Interviewer: The target is the NlpE N-terminal domain-containing protein from Dyadobacter.

Target sequence: MKKFIWLPFLVLASWAASGWNKPGHVVSPEPEIFVAATPCDAVPRHLLAIPTDLDCEMIKWRLTLRRDPRNLGRDDFKLQYTYGMTRPGTQGFMNDGFSKEISGKWVISKNTGKLPGKQVFTLQPATSQYPIVLLQMSDRMLHLLDTQGNLMIGNAGFSYTFNKQNANL

Starting nanobody: QVQLQESGGGLVQAGGSLRLSCKASGISLSISHTTWYRQAPGKERELVALILINGIDGTVDSVKGRFTISRDNVQNTVYLEMNNLKPEDTAVYYCNAFDPSTRRSYWGQGTQVTVSS

This is the structural model for those sequences.
């Protein structure tokens, strides 16, 4: 949807116009949202500080990535996740699972390892020194890497693939 | 005893270049994740660049194309090459080495970078 402010409607809120922006009005890119339901294996437990002795079958991830090229140092991420034992026959958790949120900065690089030429998103949480490393498989798919840079391998029920949602939902 | 020593800071005019070094002793940077941070007066410390054990590296968007991070495993040193410096890059620059096997993090004392307009 696009809007222009016309003389009779100077008080109207501006929206992104087709090819037009008023001076001083900035249109920021919409955040990108990626979701996943992964196994609760040793690597993600390590990255997310999930105790190794806790019963856990699944982690649901919601990753929000922000970019604002006009605002230095504002490459923020927010990662919301829920983990625990699944309820049989559902996609839900027994006892609602455990929910956590972490945030920090992220960077994009080219993968120089086993999959050269693809981009890698590296998340650096503010409260942990463990980077979370995601290979960009396409503009709509990311995939978690282990500490050696290999693709994480899922199981029959869950993969380590993150899928992009529409940013305007 | 693990120590990280930053060097290579100084005063430079806008558009100039500096190369920062983070030399480690007591820890190998080939088995550590190394991160450059900076802190301007009155601001929080912020991420600038990182290089992981497997060689994956990156910079934040505000310095992309101007800053490059690299590692020399023989010299046990990580570098931050800074080109086309701007007054907004003025800060104390710190390196951090994180050893995932011990879950320990180490910081250097920092090196001042001042970019005059």
């Amino acid at each position: 949807m696009k809007k222009f402010i016309w003389l009779p409607f100077l008080v109207l809120a501006s929206w992104a116009a087709s090819g037009w922006n008023k001076p001083g009005h900035v249109v920021s890119p919409e955040p990108e949202i990626f979701v996943a339901a992964t196994p609760c294996d040793a690597v993600p437990r390590h990255l997310l500080a999930i105790p190794t002795d806790l019963d856990c079958e699944m982690i649901k991830w919601r990753l929000t990535l922000r970019r604002d090229p006009r605002n230095l140092g504002r490459d923020d991420f927010k990662l919301q996740y829920t983990y625990g034992m699944t309820r049989p026959g559902t996609q839900g958790f027994m006892n609602d699972g455990f929910s956590k949120e972490i945030s920090g900065k992220w960077v994009i690089s080219k993968n120089t390892g086993k999959l050269p030429g693809k981009q890698v998103f590296t998340l650096q949480p503010a409260t942990s020194q463990y980077p979370i490393v995601l290979l960009q498989m396409s503009d709509r798919m990311l995939h978690l890497l282990d500490t050696q840079g290999n693709l994480m391998i899922g199981n029959a029920g869950f993969s380590y693939t993150f899928n992009k949602q529409n940013a305007n939902l | 005893q693990v120590q990280l020593q930053e060097s290579g800071g100084g005063l430079v005019q806008a558009g100039g270049s500096l190369r920062l070094s983070c030399k480690a002793s007591g820890i190998s940077l080939s088995i550590s994740h190394t991160t450059w941070y900076r802190q301007a007066p009155g601001k929080e410390r912020e991420l600038v660049a990182l290089i992981l054990i497997n060689g994956i590296d990156g910079t934040v968007d505000s310095v992309k194309g101007r800053f490059t991070i690299s590692r020399d495993n023989v010299q046990n040193t990580v570098y931050l090459e800074m080109n086309n410096l701007k007054p907004e890059d003025t800060a104390v620059y710190y390196c951090n080495a994180f050893d995932p096997s011990t879950r320990r993090s180490y910081w250097g004392q920092g090196t001042q970078v001042t970019v005059s307009s």

Designer: Every structure and outcome here reflects how a prediction model sees the interface, rather than a laboratory measurement.

Interviewer: The first candidate is F98N in the binder's CDR3, numbering sequentially along each chain. How does it fare?

Designer: It underperforms the starting design in silico. Binder Phe98 rests against target Gln129 and Tyr130, and asparagine keeps only Tyr130. New CDR2 contacts with target Val133, Gln148 and Gly149 apparently cannot make up for the missing ring. The starting design remains the parent.

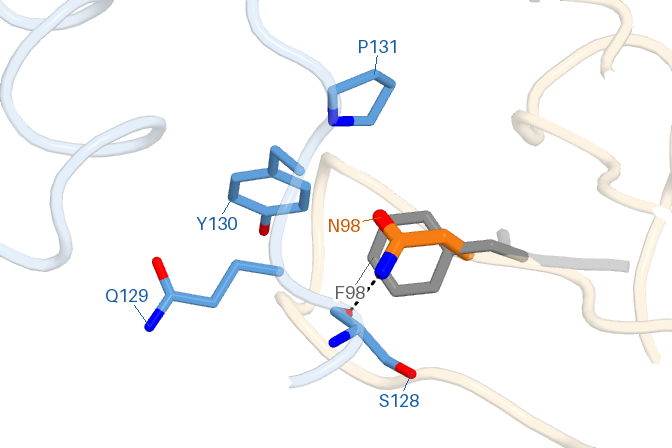
F98N beside target Ser128, Gln129, Tyr130 and Pro131, with the old side chain gray, the new one orange and target residues blue. Only one of the repeated predictions is pictured each time, with dashes for its possible hydrogen bonds; the description keeps to bonds found in a majority of the models.

Interviewer: What about L52V, in CDR2?

Designer: The modelled interface improves, and this becomes the parent. Leucine lies against target Pro131, while valine touches both Pro131 and Val133. The shorter, branched side chain may fit this hydrophobic patch more neatly.

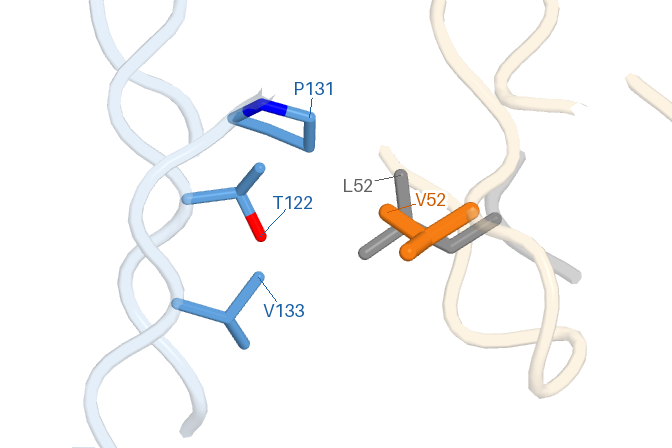
L52V with target Thr122, Pro131 and Val133.

Interviewer: How does S105M do in CDR3?

Designer: It underperforms badly in silico. Binder Ser105 only grazes target Ser128, yet with methionine the nanobody has no reliable predicted placement. A long, nonpolar side chain may be unsuited to this polar edge, though so faint a contact explains little.

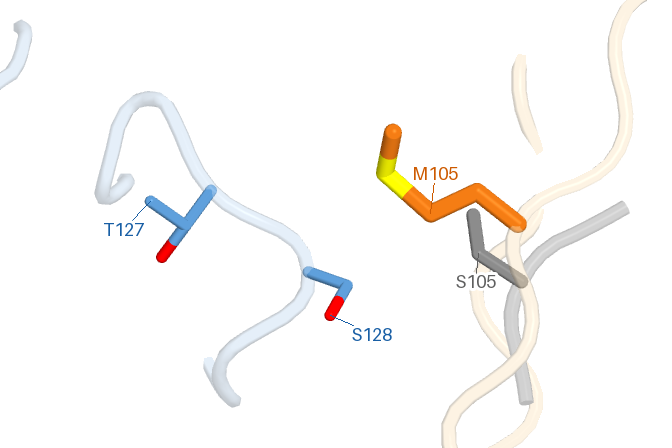
S105M near target Thr127 and Ser128.

Interviewer: And D57E/G58S/P100L, spanning CDR2 and CDR3?

Designer: The modelled interface deteriorates sharply, leaving no trustworthy arrangement. In the parent, binder Asp57 and Pro100 form backbone hydrogen bonds to target Ser109 and His46, respectively. Pro100 also meets target Tyr130, and binder Gly58 skims target Val107 and Ser109. This candidate alone cannot tell us which mutation does the damage.

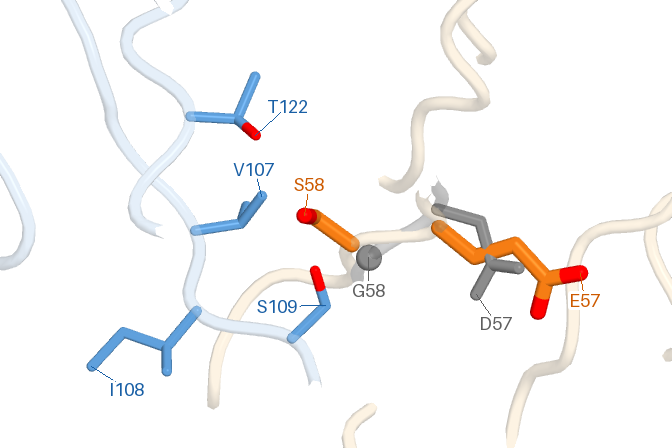
D57E and G58S laid onto the earlier design's pose, by target Val107, Ile108, Ser109 and Thr122.

Interviewer: What does P100L do alone?

Designer: It outperforms the parent in silico and is carried forward. Leucine gives up the backbone hydrogen bond but nestles against target His46, Tyr130 and Thr147, probably burying more surface than proline. That points to the CDR2 mutations as the trouble in the previous candidate.

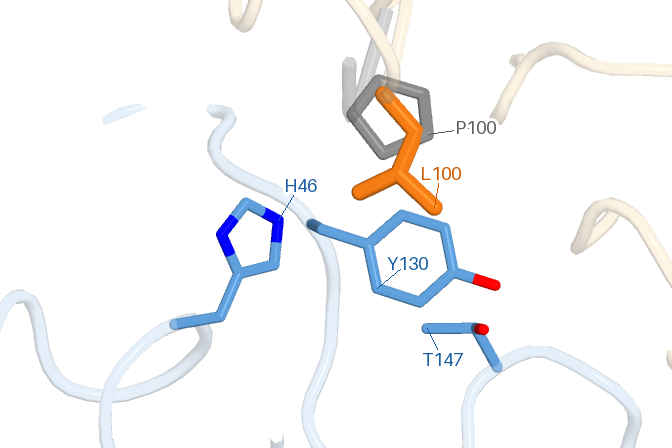
P100L among target His46, Tyr130 and Thr147.

Interviewer: What happens with S105D?

Designer: There is a large deterioration in the modelled interface. Serine's light touch on target Ser128 gives way to an uncertain placement of the whole binder. A negative charge may be poorly accommodated here, but the contacts don't establish a cause.

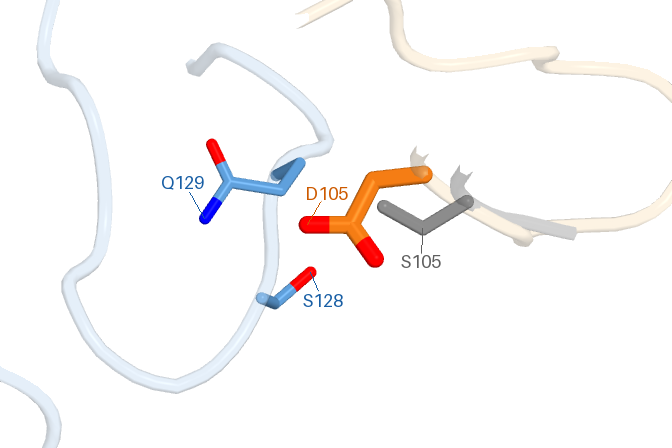
S105D near target Ser128 and Gln129.

Interviewer: How does F98L compare with the parent?

Designer: It underperforms by a wide margin in silico. Leucine retains target Tyr130 but loses Gln129. Binder His33 and Ile53 also come away from Tyr130, while binder Arg103 trades its hydrogen bond to the target His46 backbone for contact with that tyrosine. Hydrophobicity alone seems insufficient at position 98, where a flat ring may help organize its neighbours.

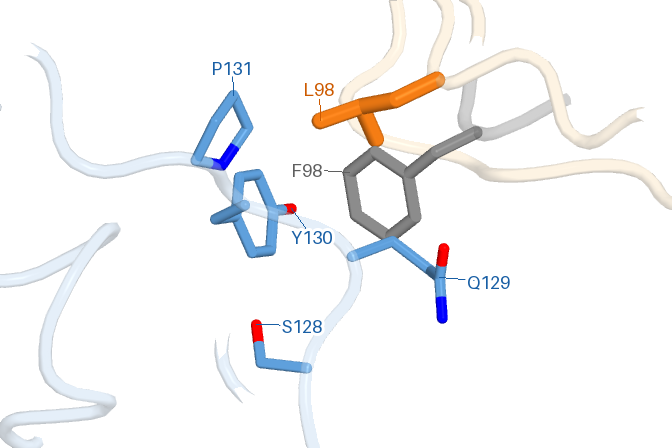
F98L with target Ser128, Gln129, Tyr130 and Pro131.

Interviewer: H33A/N54Q/F98Y puts a mutation in each CDR. What is the result?

Designer: The modelled interface improves, so all three pass into the parent. Binder Tyr98 preserves the ring's contacts with target Gln129 and Tyr130, and adds packing and a hydrogen bond with His46. In CDR1, Ala33 still touches target Tyr130 and Pro131. Histidine's hydrogen bond to target Gln124 is gone, but binder Thr35 supplies one instead.

In CDR2, Gln54 keeps target Gln148 and also reaches Lys114, while in CDR3, Arg103 loses its bond to the target His46 backbone. The tyrosine hydroxyl is a plausible contributor, but the gain belongs to the mutations as a group.

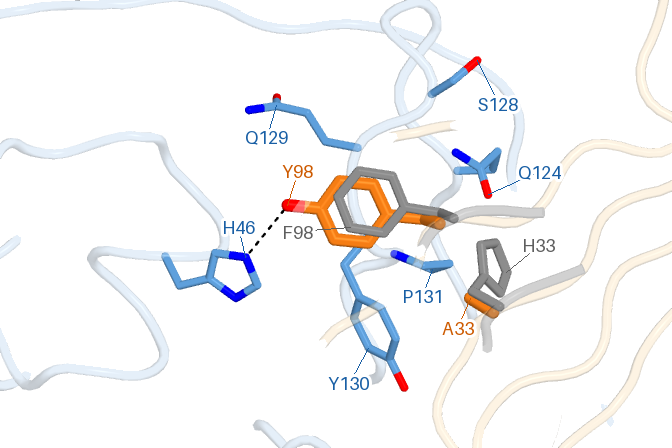
F98Y and H33A with target His46, Gln124, Gln129, Tyr130 and Pro131.

Interviewer: What comes of Y98E?

Designer: In silico it falls far short, underperforming the parent and yielding no dependable complex. Glutamate replaces the ring that meets target His46, Gln129 and Tyr130 with a flexible, charged group, which is probably costly to bury there.

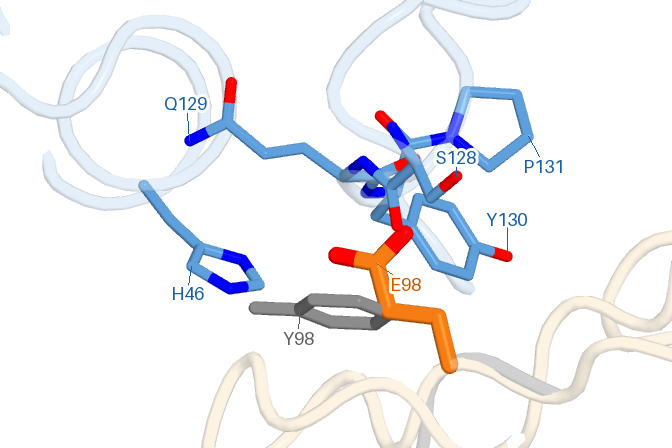
Y98E laid onto the earlier design's pose, near target His46, Gln129 and Tyr130.

Interviewer: And T59W/Y98Q/L100Q?

Designer: The modelled interface deteriorates severely, and the binder's position becomes uncertain. The glutamines replace aromatic and aliphatic surfaces that sit against target Tyr130, while tryptophan adds bulk where CDR2's Thr59 just brushes target Val107. Any of these could contribute.

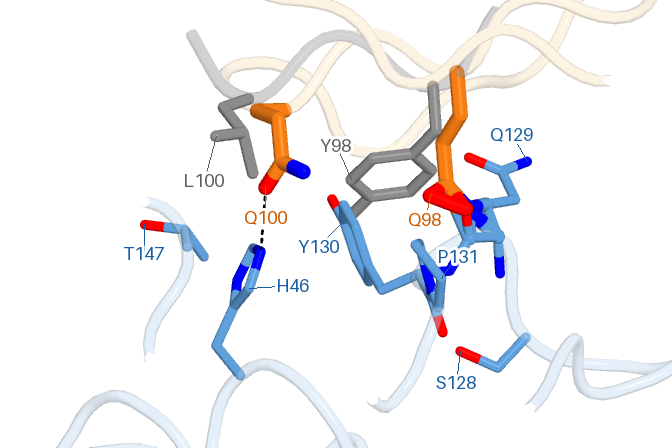
Y98Q and L100Q with target His46, Gln129, Tyr130 and Thr147.

Interviewer: How does I56Q fare in CDR2?

Designer: It greatly underperforms in silico. Isoleucine sits against target Thr112 and Val133, whereas glutamine makes only glancing contact with Asn111, Thr112, Gly113 and Gly149. Binder Gln54 gains a hydrogen bond to target Gln148, but the loss of hydrophobic packing appears to matter more.

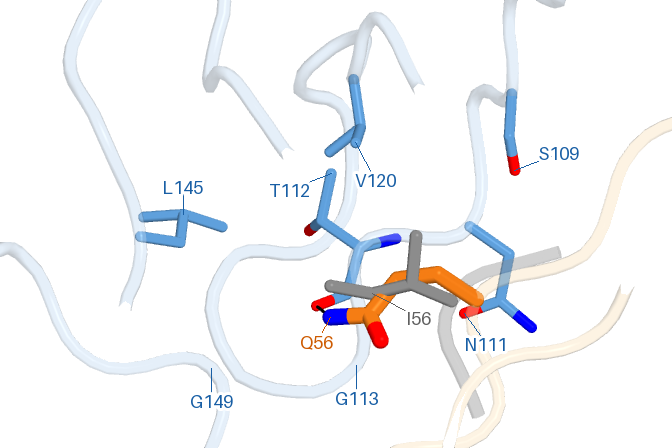
I56Q among target Asn111, Thr112, Gly113, Val120 and Gly149.

Interviewer: What about G58S by itself?

Designer: The modelled interface deteriorates steeply, with no convincing placement left. Binder Gly58 lies lightly along the target strand formed by Val107, Ile108 and Ser109. There may be no room for a side chain, or the backbone may need glycine's flexibility. This mutation could also account for the result with D57E/G58S/P100L, although the parent differs.

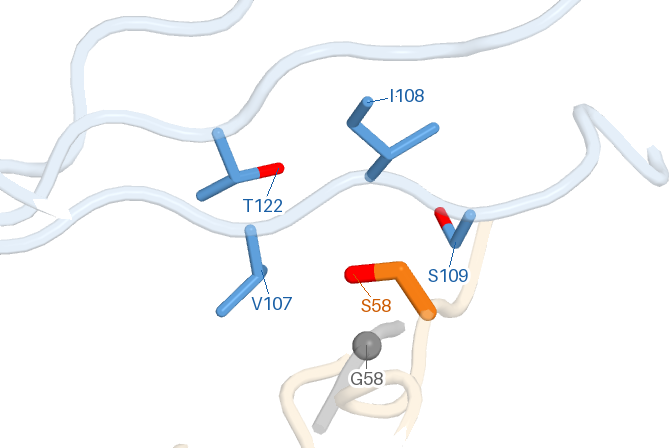
G58S beside target Val107, Ile108, Ser109 and Thr122.

Interviewer: Staying in CDR2, what does L50Q/V52I/G58T do?

Designer: That combination underperforms heavily in silico, and no reliable complex emerges. It puts a polar group where binder Leu50 meets target Val107 and Thr122, enlarges the residue facing target Pro131, and again replaces the glycine. G58S makes that substitution a suspect, but the other two are not tested separately.

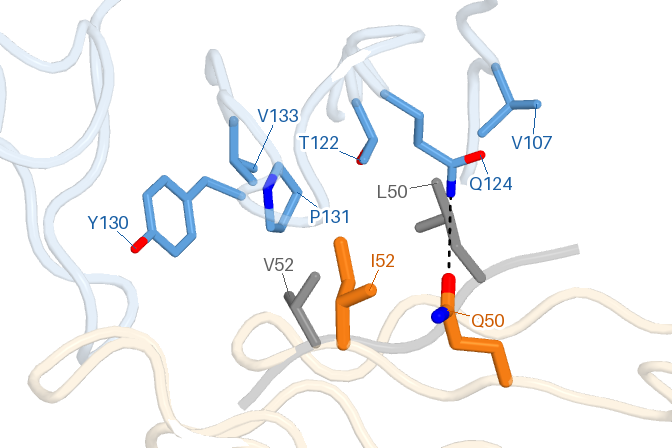
L50Q and V52I with target Val107, Thr122, Pro131 and Val133.

Interviewer: How does L100F turn out?

Designer: The modelled interface holds about level, so the parent keeps leucine. Phenylalanine retains target Tyr130 and Thr147 and adds His46, to which binder Arg103 now forms a hydrogen bond. The site seems to accept either hydrophobic side chain, with no clear benefit from the extra contacts.

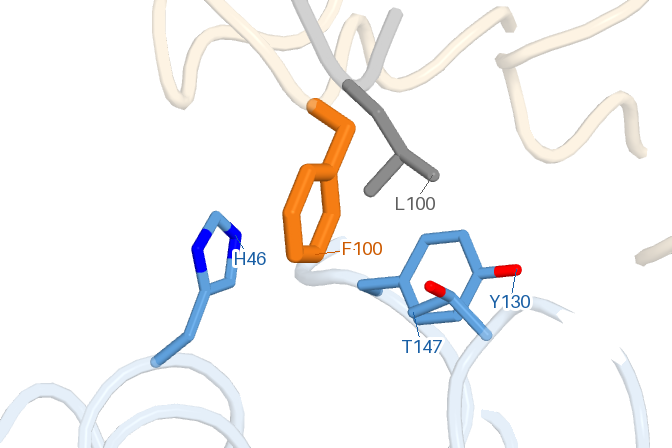
L100F among target His46, Tyr130 and Thr147.

Interviewer: And S105N?

Designer: It roughly matches the parent in silico, and serine stays. Asparagine sits more closely against target Ser128 and hydrogen bonds to its backbone, while binder Tyr37 also bonds to that residue. Taken with methionine and aspartate, this suggests that the position tolerates compact, neutral, polar side chains.

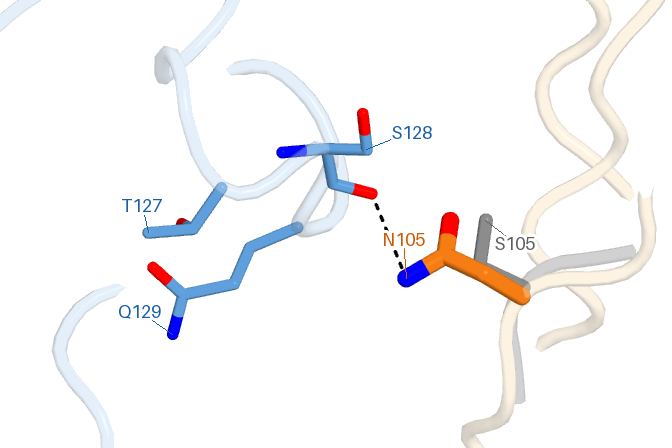
S105N near target Thr127, Ser128 and Gln129.

Interviewer: What happens with the reversion L100P?

Designer: The modelled interface deteriorates. Proline still touches target Tyr130 but loses Thr147, supporting the idea that leucine's longer reach remains useful alongside the mutations adopted since. Leucine is retained.

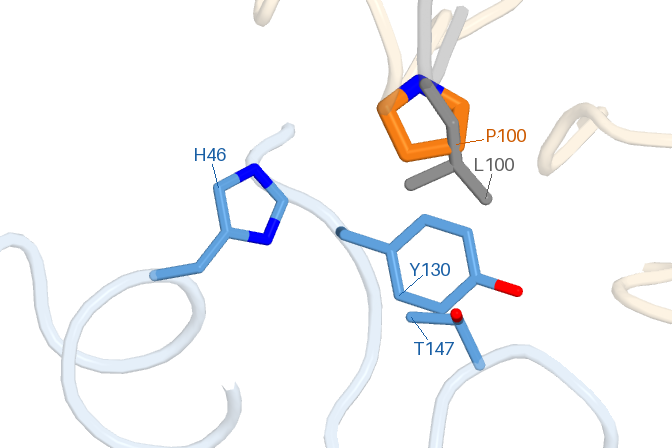
L100P with target His46, Tyr130 and Thr147.

Interviewer: What is the outcome for I56R/R103L/S105Y?

Designer: It underperforms drastically in silico, and the binder cannot be placed with confidence. Arginine brings charge to the spot facing target Thr112 and Val133, leucine replaces a side chain resting on target His46, and tyrosine adds bulk beside target Ser128. Earlier candidates cast suspicion on positions 56 and 105, but the effects cannot be separated.

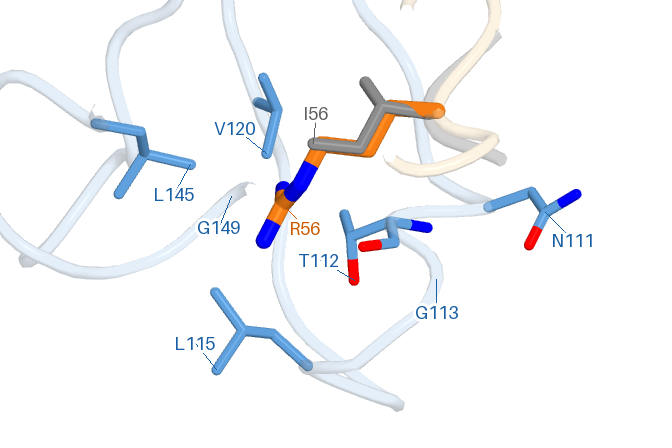
I56R laid onto the earlier design's pose, near target Asn111, Thr112, Leu115, Val120 and Leu145.

Interviewer: And G55W/I56L/T59D, all in CDR2?

Designer: The modelled interface deteriorates greatly, with no credible arrangement to inspect. Tryptophan may crowd the place where binder Gly55 skirts target Asn111 and Gly113. Leucine changes the branching against target Thr112 and Val133, and aspartate puts charge near the target's nonpolar Val107. Which matters most is unresolved.

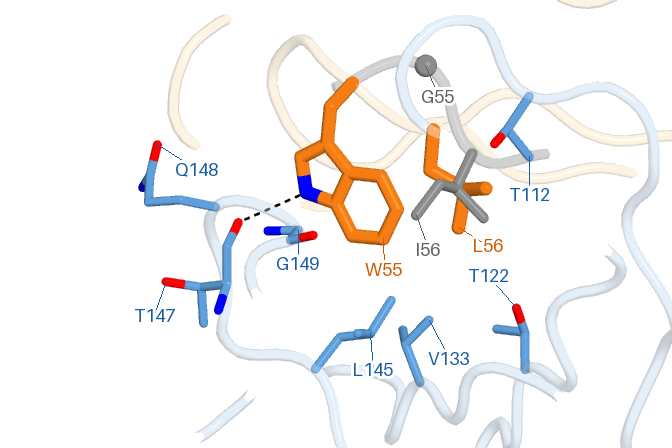
G55W and I56L with target Thr112, Val133, Leu145, Gln148 and Gly149.

Interviewer: Which design comes out best overall?

Designer: The one carrying H33A/L52V/N54Q/F98Y/P100L. It far outperforms the starting nanobody in silico, and its interface is predicted with confidence.

Final sequence: QVQLQESGGGLVQAGGSLRLSCKASGISLSISATTWYRQAPGKERELVALIVIQGIDGTVDSVKGRFTISRDNVQNTVYLEMNNLKPEDTAVYYCNAYDLSTRRSYWGQGTQVTVSS

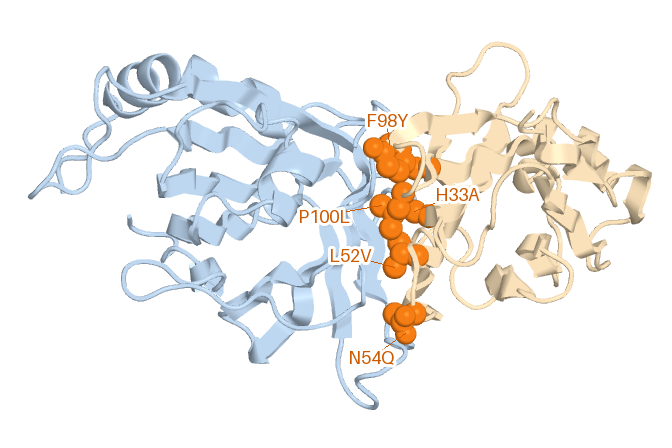
The whole final complex, with the target pale blue, the binder pale orange and side chains that differ from the start as orange spheres.

Interviewer: So what does this target want from a binder?

Designer: The predictions favor a CDR3 that covers target Tyr130 and its neighbours. That means an aromatic ring at binder position 98, with tyrosine also bonding to target His46, and leucine or phenylalanine at 100 to reach target Thr147. In CDR1, Ala33 borders the same patch and Thr35 bonds to target Gln124.

In CDR2, they favor compact valine at 52 against target Pro131, hydrophobic isoleucine at 56 and glycine at 58. Binder Leu50 and Asp57 add packing and hydrogen bonds along the target stretch from Val107 to Asn111. From the framework, Leu47 meets target Lys105 and Gln124, and Asp61 forms a salt bridge with target Arg67. None of these four binder residues is tested alone.

The mutations to avoid, by these predictions, are those that remove the ring at 98, make 56 polar, add a side chain at 58, or put a long or negatively charged residue at 105. Positions 58 and 105 deserve particular care: they hardly contact the target, yet a single mutation at either can undo the modelled complex.